Sequence changes in a minibinder against a GldM C-terminal domain-containing protein

The target was the gliding motility-associated protein GldM C-terminal domain-containing protein from Lachnoclostridium phytofermentans.

Target sequence: MSDPLCCPQDPNRMSINRALIEDVDFRGNQGRVTVSYDVTQPNQIILRELLVLLVDERTIILDSSGRRIRMRDLQPGMLVNAIVSPIFTRSNPPQTTAFQITVVREIRNPTRIENILQVNVRNQTILTGNSRNPASQIRFVVNNNTEIFGPRGNRISLSQLRPGQTVRITHENFMTASIPPQTVAIRIQVLL

Starting binder sequence: MEERDRENLYDLLVYLYSAEKGKPYYYGGDLQKAKIPDNALLEAYRKRLERLRKKYGDDPEFRELYKLAKKEIERLERRNRQ

Folding the sequences together gives this model.
Amino acid sequence: MSDPLCCPQDPNRMSINRALIEDVDFRGNQGRVTVSYDVTQPNQIILRELLVLLVDERTIILDSSGRRIRMRDLQPGMLVNAIVSPIFTRSNPPQTTAFQITVVREIRNPTRIENILQVNVRNQTILTGNSRNPASQIRFVVNNNTEIFGPRGNRISLSQLRPGQTVRITHENFMTASIPPQTVAIRIQVLL
Amino acid sequence: MEERDRENLYDLLVYLYSAEKGKPYYYGGDLQKAKIPDNALLEAYRKRLERLRKKYGDDPEFRELYKLAKKEIERLERRNRQ
């Protein structure tokens, strides 16, 4: 069943999503924006690719609110979506024309990198942050739905977490007004 | 460090470590294996590290992460020459 409201994709355009700006080089009204982005392979392998986005005064450049911004507002470290020509040069990295670049705002479940200060198995919480800076501290509630993974990707329990570890935590899109702020951990990944 | 830069740096380290050791890691909610970066990507990573060093060279956390990331990049570059 084809949906009559669904537009066919323009064969002269392709989307690159969640590309990280690695480098910018602007000269006059033209620019080269080098990005890296992930291509997930069918067998759970992540391939990261470089691509040079060729930008000129015709390129539509939008911030995360959809407002037009200048190409010189693009900076390394920004995450962008791009609409580009599917015709790439044969160079390494390849180059293509960018028709549109939009700065991406992460608005779903936020992810943070945190240092574990305290693990409370009885109360099912972890405290993170810098012990010398209480304003940096966050308390994460761990519940039955929270997934916890070790550095090799294996599932582990809360009781296997230790102070001093660095973790990546995906958490709910709210924090309490308490000191420290509290939220719910969705996923905890031990790093390194 | 600014939180976005810190997150991007840890993501880089986990990717480099996974690629160098051939070990899976947790990425975007899924268990994944990193494919070995080619030299162009490794050079882009070197440039990222140097840009961040200009911003955070005095930050002790950054200095340690910088050392670890450079080490892994050098190992991967040697591997790619073989």
């Amino acid at each position: 069943m084809s949906d009559p409201l669904c537009c066919p994709q323009d064969p002269n355009r392709m989307s690159i999503n969640r590309a990280l700006i690695e480098d910018v080089d602007f000269r006059g009204n033209q620019g080269r924006v080098t990005v890296s982005y992930d291509v997930t392979q069918p067998n759970q392998i992540i391939l990261r690719e470089l691509l040079v986005l060729l930008v000129d005064e015709r390129t539509i450049i939008l911030d995360s609110s959809g407002r037009r911004i200048r190409m010189r507002d693009l900076q390394p470290g920004m995450l962008v979506n791009a609409i580009v020509s599917p015709i790439f040069t044969r160079s390494n990295p390849p180059q293509t024309t960018a028709f549109q670049i939009t700065v991406v705002r992460e608005i779903r479940n936020p992810t943070r990198i945190e240092n574990i200060l305290q693990v409370n198995v009885r109360n099912q919480t972890i405290l993170t942050g810098n012990s010398r800076n209480p304003a940096s501290q966050i308390r994460f509630v761990v519940n039955n739905n929270t997934e916890i993974f070790g550095p090799r990707g294996n599932r582990i329990s809360l009781s296997q977490l230790r102070p001093g570890q660095t973790v990546r935590i995906t958490h709910e899109n709210f924090m309490t007004a308490s000191i420290p702020p509290q939220t719910v951990a969705i996923r905890i990944q031990v790093l390194l | 460090m600014e939180e976005r830069d810190r997150e991007n740096l840890y993501d880089l380290l986990v990717y480099l470590y996974s690629a160098e050791k051939g070990k899976p890691y947790y990425y975007g909610g899924d268990l994944q294996k990193a494919k070995i970066p080619d030299n162009a990507l490794l050079e882009a990573y070197r440039k990222r590290l140097e840009r961040l060093r200009k911003k955070y060279g005095d930050d002790p956390e950054f200095r340690e992460l910088y050392k670890l990331a450079k080490k892994e990049i050098e190992r991967l570059e040697r591997r790619n020459r073989q």

All structures and outcomes here are computed predictions, with no experimental check.

Trial 1. With Q32L, the binder was predicted to rank far above the parent sequence. This position on the binder's second strand lay against target Q44 and I46 both before and after, although the pose shifted. Leucine probably suited the nonpolar surface of target I46 better than a glutamine amide, which is costly to withdraw from water. Q32L was carried forward.

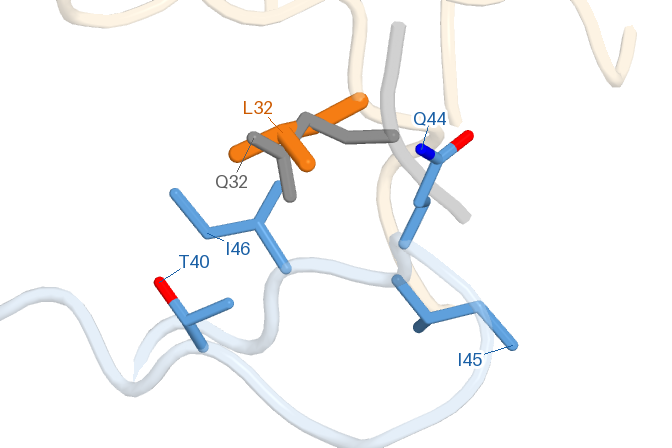
Q32L near target T40, Q44, I45 and I46, with the old side chain gray, the new one orange and target residues blue. The close-ups each come from a single predicted structure, whose polar contacts are dashed; the discussion ignores those that don't recur across predictions.

Trial 2. The L31Y+K33Y variant was modelled as a worse binder than the parent sequence. On the second strand, L31 had rested on target G153, whereas Y31 only grazed target Q44 in a shifted pose. Position 33 kept its backbone hydrogen bonds to target Q44 and I46, so the strand pairing survived. Losing the contact at G153 may have mattered, but the two tyrosines were not tested separately. Both were dropped.

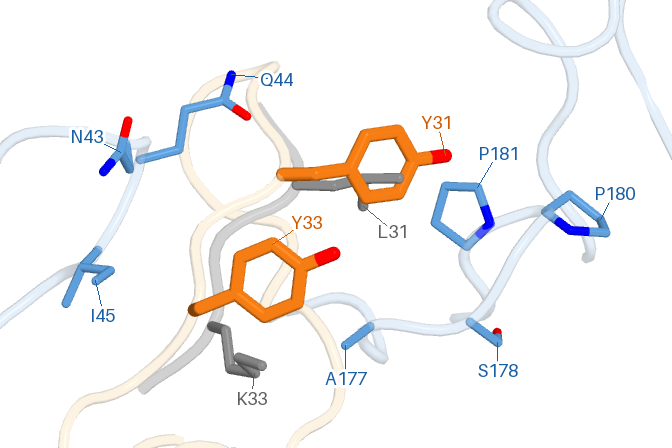
L31Y+K33Y near target N43, Q44 and I45, with the old binder laid onto the new pose.

Trial 3. The L31F+A44V change increased the binder's predicted affinity. F31 retained the contact with target G153 and also reached target F149. On the second helix, V44 kept alanine's contact with target L50 and added target E22. Glycine leaves room for a flat ring, and valine offers more nonpolar surface than alanine, so better filling of either site could explain the gain. Both changes were kept.

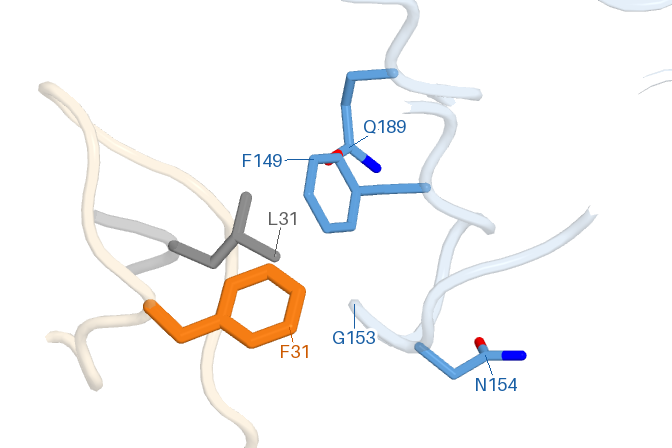
L31F beside target F149, G153, N154 and Q189.

Trial 4. Once Y25P was introduced, the binder became much weaker in the prediction. Y25, on the first strand, had only brushed target I46 and R48, and proline made no lasting contact. The pose shifted, binder Y15 lost its hydrogen bonds to the backbone of those target residues, and binder Y26 left target R187. Proline lacks an amide hydrogen and restricts the backbone, so it probably distorted the strand that positioned its neighbours. The change was discarded.

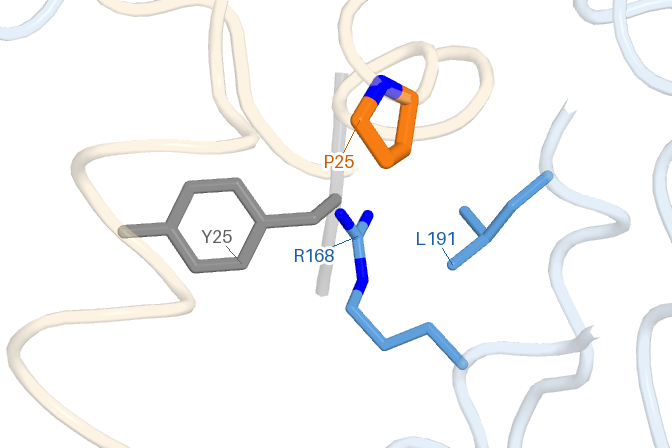
Y25P with target R168 and L191, the old binder superposed on the new pose.

Trial 5. With E3V+F31L+A34Y, the binder was expected to rank far below the parent sequence. On the first helix, V3 lost the glutamate's faint contact with target T111 and R112. L31 gave up target F149 and G153, while Y34, in the loop after the second strand, settled against target I46. The pose moved, and binder Y15 again lost its bonds to the target backbone. Removing the ring at 31 was a plausible cause, though crowding by Y34 could also have contributed. None was kept.

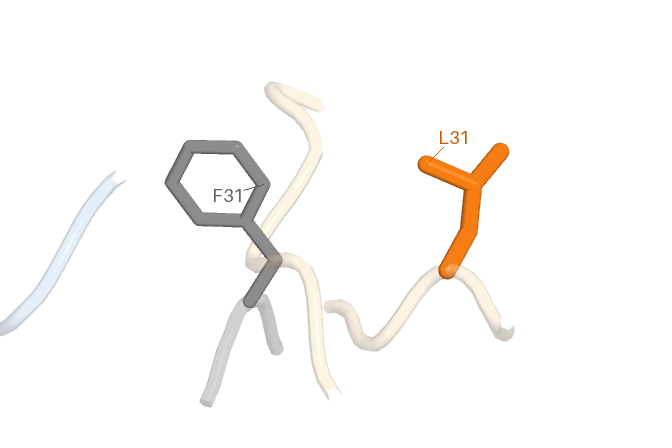
F31L with the old binder laid onto the new pose and no target residue near enough to draw.

Trial 6. The K35F variant was predicted to bind far worse than the parent sequence. Like lysine, phenylalanine at this loop position lay against target L47 and kept a backbone hydrogen bond with target I46. However, the pose shifted, binder Y26 came away from target F149 and R187, and binder Y27 lost a hydrogen bond to target D38. The local contacts did not explain the loss, though a bulky hydrophobic ring may have displaced the binder's strands. K35 was retained.

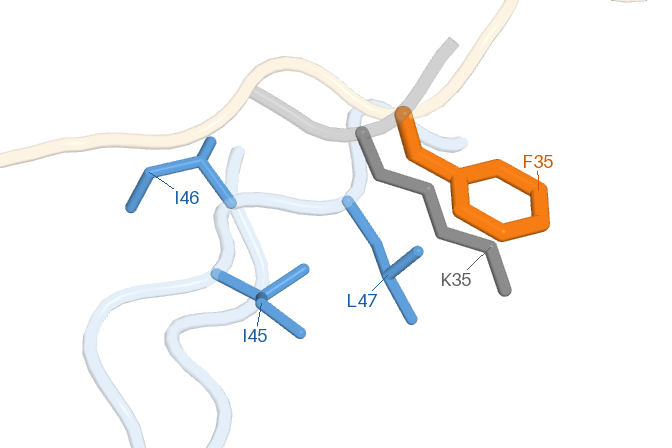
K35F beside target I45, I46 and L47.

Trial 7. The E7N+V14T change, both parts in the first helix, raised the computed affinity. V14 had hardly touched target L191, whereas T14 lay against target R168 and hydrogen-bonded to it. Threonine is about the size of valine, but its hydroxyl can accept a bond from arginine. N7, like the glutamate before it, made only glancing contacts around target T111, while neighbouring binder N8 gained a hydrogen bond to target R108. T14 offered the more direct explanation, although it was not isolated. Both were carried forward.

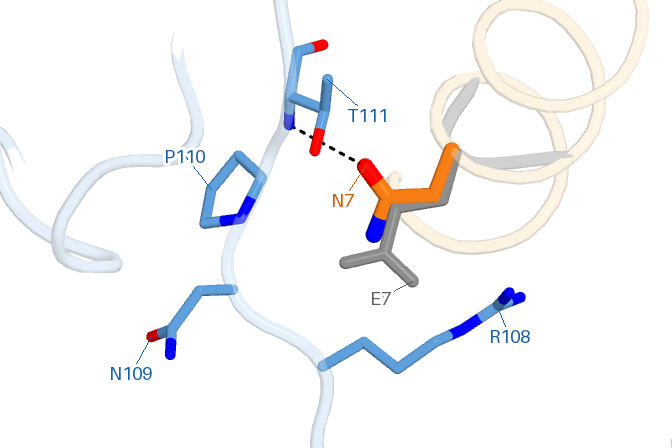
E7N near target R108, N109, P110 and T111, with the old binder overlaid on the new pose.

Trial 8. Once K23I+Y25F+G28R was introduced, the binder became much tighter in the model. In the loop before the first strand, K23 had skimmed target P151, while I23 packed against target L191. F25 rested on target I46, which the tyrosine had only brushed. Binder P24 also gained a backbone hydrogen bond to target Q189, and binder Y17 met target I113. In the loop between the strands, R28 replaced a glycine with no steady contact and approached target R18, a pairing expected to repel. The new hydrophobic contacts therefore seemed the likelier source of the gain. All three changes were kept.

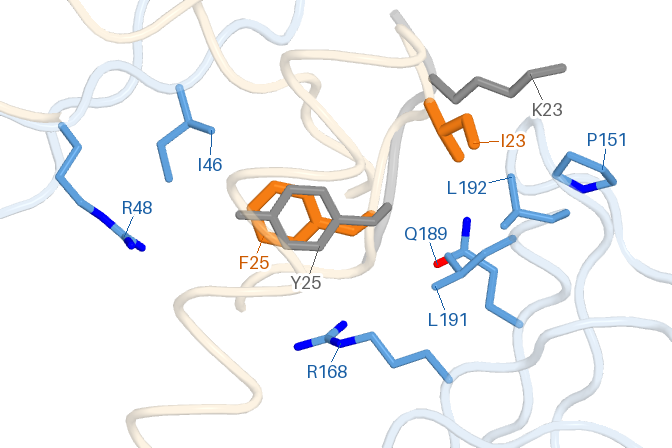
K23I and Y25F among target I46, R48, P151, Q189 and L191.

Trial 9. With F31L+L32V+K70L, the binder was predicted to fall far below the parent sequence. L31 still touched target G153 but lost the ring's contacts with target F149 and Q189. V32 stayed on target Q44 and I46, and position 70, on the third helix, had no stable target contact in either form. Binder F25 also left target I46. As in trial 5, the result was consistent with a preference for phenylalanine at 31, though the shorter side chain at 32 might have shared the blame. The changes were dropped.

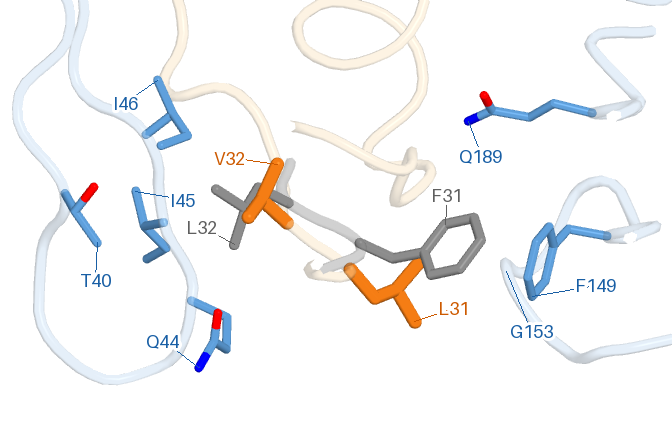
F31L+L32V near target Q44, I46, F149, G153 and Q189.

Trial 10. The E3F+Y10R variant was a far worse predicted binder than the parent sequence. On the first helix, F3 gained a contact with target R108, but R10 lost the tyrosine's packing against target R112 and I113 and merely grazed target F174. Binder Y17 and I23 also left target I113 and L191, respectively. An arginine near target R112 may have been repelled, besides covering a hydrophobic surface poorly. Neither change was kept.

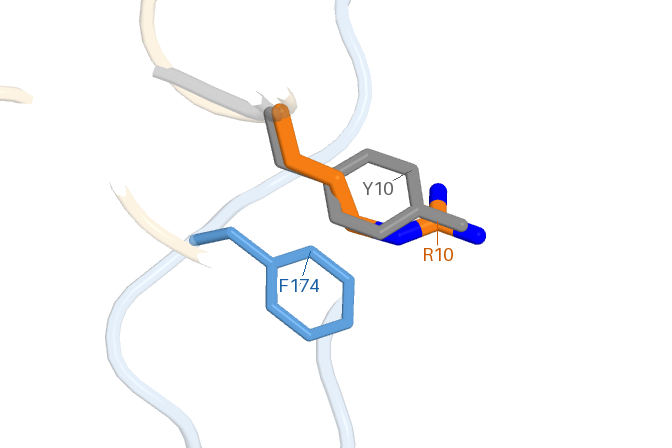
Y10R near target F174, with the old binder laid onto the new pose.

Trial 11. The Y10M+A34I change lowered the modelled affinity. M10 kept the contact with target R112 but not with target I113. In the loop, I34 touched target I46 as lightly as alanine had, and binder F25 lost its packing there. Together with trial 10, this suggested that the broad ring of Y10 covered its patch better than a flexible chain, although neither trial changed it alone. The parent sequence stood.

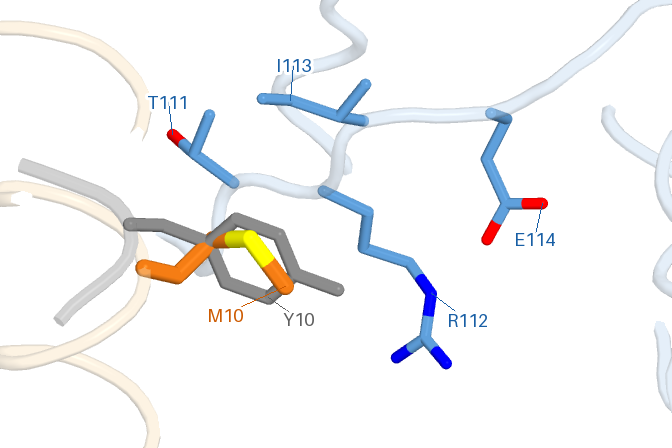
Y10M beside target T111, R112, I113 and E114.

Trial 12. Once I23A+D38E+R51Q was introduced, the binder was predicted to be much weaker. A23 no longer reached target L191, and binder L13 and Y17 both left target I113. In the loop before the second helix, E38 turned a faint contact with target N92 into a hydrogen bond. On that helix, Q51 exchanged arginine's packing on target P76 for a hydrogen bond to target D23. Such polar contacts compete with water and probably could not repay the lost hydrophobic burial. All three were discarded.

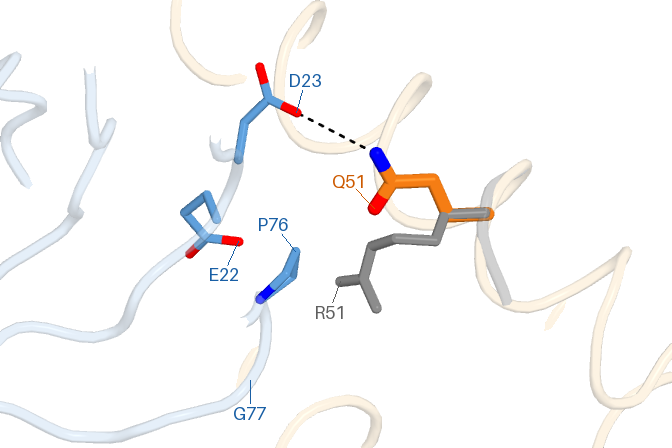
R51Q near target E22, D23, P76 and G77.

Trial 13. With Y15F+K35H, the binder was expected to rank alongside the parent sequence. F15, on the first helix, still lay against target R48 but had no hydroxyl to bond to the backbone of target I46 and R48. H35 kept lysine's contacts and added target I45. Either the hydroxyl mattered little or histidine made up for it. Given trial 6, position 35 seemed to accept a small polar ring more readily than phenylalanine. Neither change was adopted.

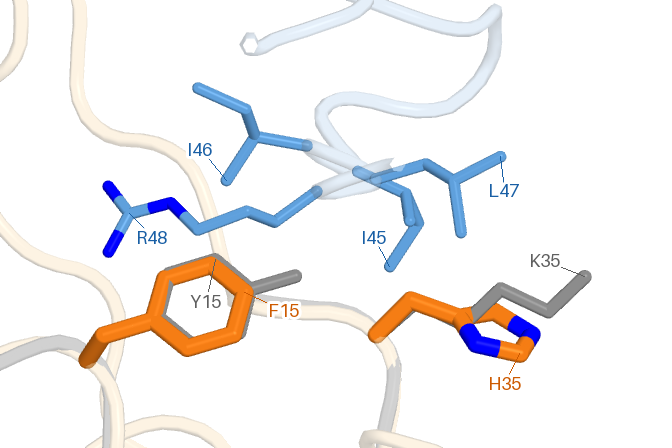
Y15F+K35H along target I45, I46, L47 and R48.

Trial 14. The N8E+P24Y variant was computed to be a far worse binder than the parent sequence, and its position on the target was too uncertain to assign contacts. In the parent, N8 on the first helix touched target L20 and hydrogen-bonded to the backbone of target G77. P24, in the loop, lay against target R152, with its backbone bonded to target Q189. Glutamate cannot donate a side-chain hydrogen bond as asparagine does, and tyrosine might have reshaped the loop, but neither explanation could be checked. Both were dropped.

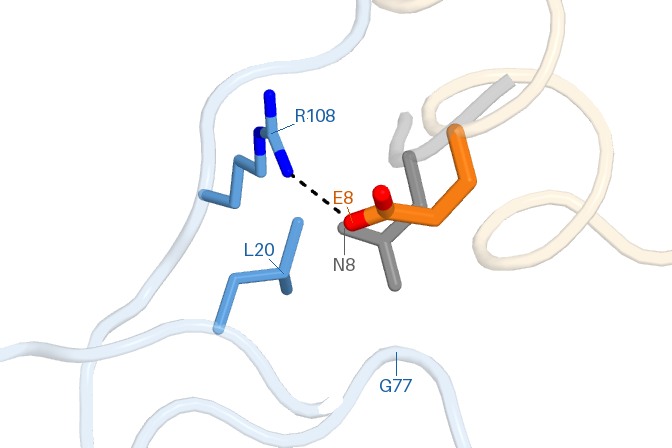
N8E with target L20, G77 and R108.

Trial 15. The Y17L+F25Y+K35I change reduced the predicted affinity. On the first helix, L17 only skimmed target I113, where tyrosine had packed. Y25 stayed on target I46 and added a hydrogen bond to target R48, and I35 added target I45 to lysine's contacts. However, binder T14 lost its bond to target R168, and binder Y26 lost its backbone bonds to target R168 and Q189. Loosening along this side of the interface probably outweighed the additions. None was carried forward.

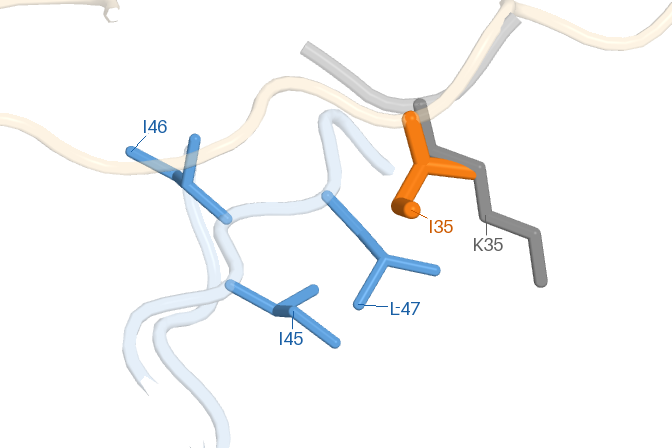
K35I beside target I45, I46 and L47.

Trial 16. Once P24K+A34V was introduced, the binder was neither appreciably tighter nor weaker in the model. K24 lost proline's packing on target R152 but kept the backbone bond to target Q189 and added a hydrogen bond to target Q44. V34 remained at the fringe of target I46. Binder Y15 traded its bonds to the target backbone for one to target D38. Proline thus appeared dispensable at 24, perhaps because lysine could supply the same backbone bond. The parent sequence was retained.

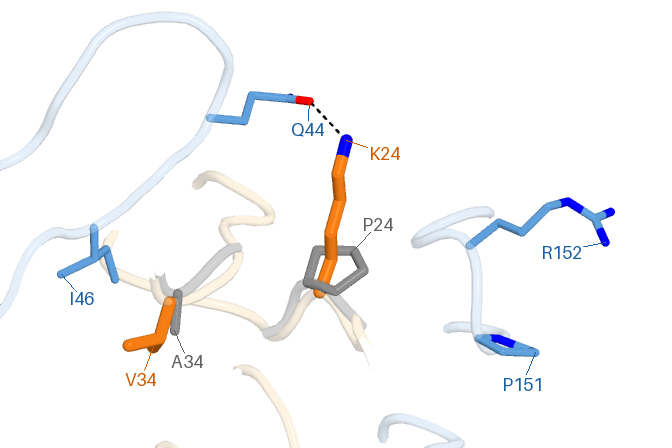
P24K+A34V near target Q44, I46, P151 and R152.

Trial 17. With F25Y+Y26Q, both on the first strand, the binder was predicted to rank below the parent sequence. Y25 again added a hydrogen bond to target R48. Q26 still lay against target R187 and hydrogen-bonded to it, but the backbone bonds from position 26 to target R168 and Q189 disappeared. Binder P24 lost its bond to target Q189, and binder F31 left target G153 and Q189. The ring of Y26 may have helped seat the strand, although those backbone bonds also vanished in trial 15, which shared F25Y. Both changes were discarded.

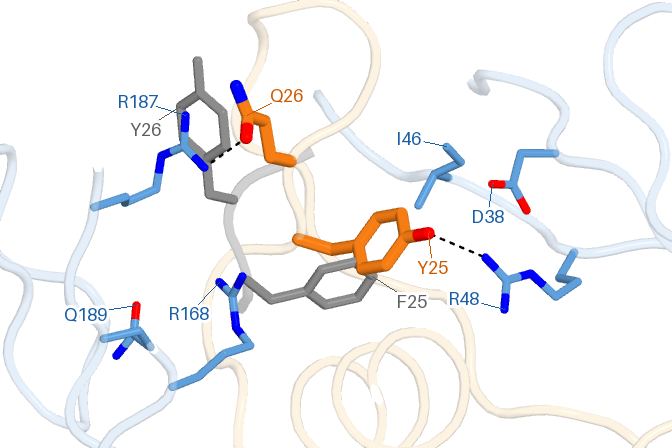
F25Y+Y26Q among target D38, I46, R48, R168, R187 and Q189.

Trial 18. The E3M+R51L variant was modelled as about as good a binder as the parent sequence. M3, like the glutamate, hardly touched target N173. L51 made only light contact with target P76, where arginine had packed, while binder K47 gained a salt bridge to target D23. Both positions appeared peripheral, which suggested that replacing R51 had not been the main problem in trial 12. Neither change was kept.

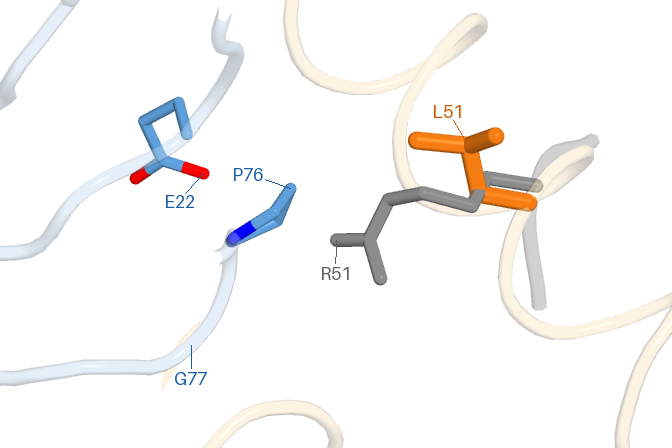
R51L near target E22, P76 and G77.

The best design overall came from trial 8 and carried E7N+V14T+K23I+Y25F+G28R+L31F+L32 from Q32L, together with A44V. It was predicted to bind far better than the starting binder, with a confidently modelled interface.

Final binder sequence: MEERDRNNLYDLLTYLYSAEKGIPFYYRGDFLKAKIPDNALLEVYRKRLERLRKKYGDDPEFRELYKLAKKEIERLERRNRQ

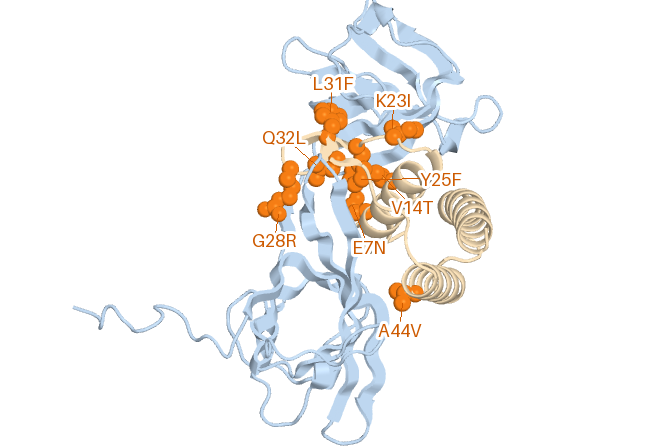
The final complex, with the target pale blue, the binder pale orange and side chains that differ from the start shown as orange spheres.

Taken together, the predictions favored a binder that paired its backbone with target Q44 and I46 through positions 33 and 35, and covered the nearby surface with well-fitted hydrophobic side chains. Leucine at binder position 32, against target I46, was the only gain traced to a single change. Support for the rest came from combined changes: F25 on target I46, F31 on target F149 and G153, I23 on target L191, V44 on target L50, and the rings of Y10 and Y17 on target I113.

The favored polar contacts included a small hydroxyl-bearing residue at binder position 14 for target R168, asparagine at 8 for the backbone of target G77, and backbone bonds from 24 and 26 to target Q189. Salt bridges from binder D11 to target R48 and from binder R48 to target E22 were present in both the starting and final designs but were never tested. Binder positions 3, 24, 34 and 51 tolerated some substitutions, as did the hydroxyl's removal at 15.

The predictions argued most directly against proline at binder position 25 and phenylalanine at 35. Less directly, they argued against shrinking 23 or 31, replacing the rings at 10, 17 or 26, and accepting new side-chain hydrogen bonds at the cost of hydrophobic packing or backbone bonds.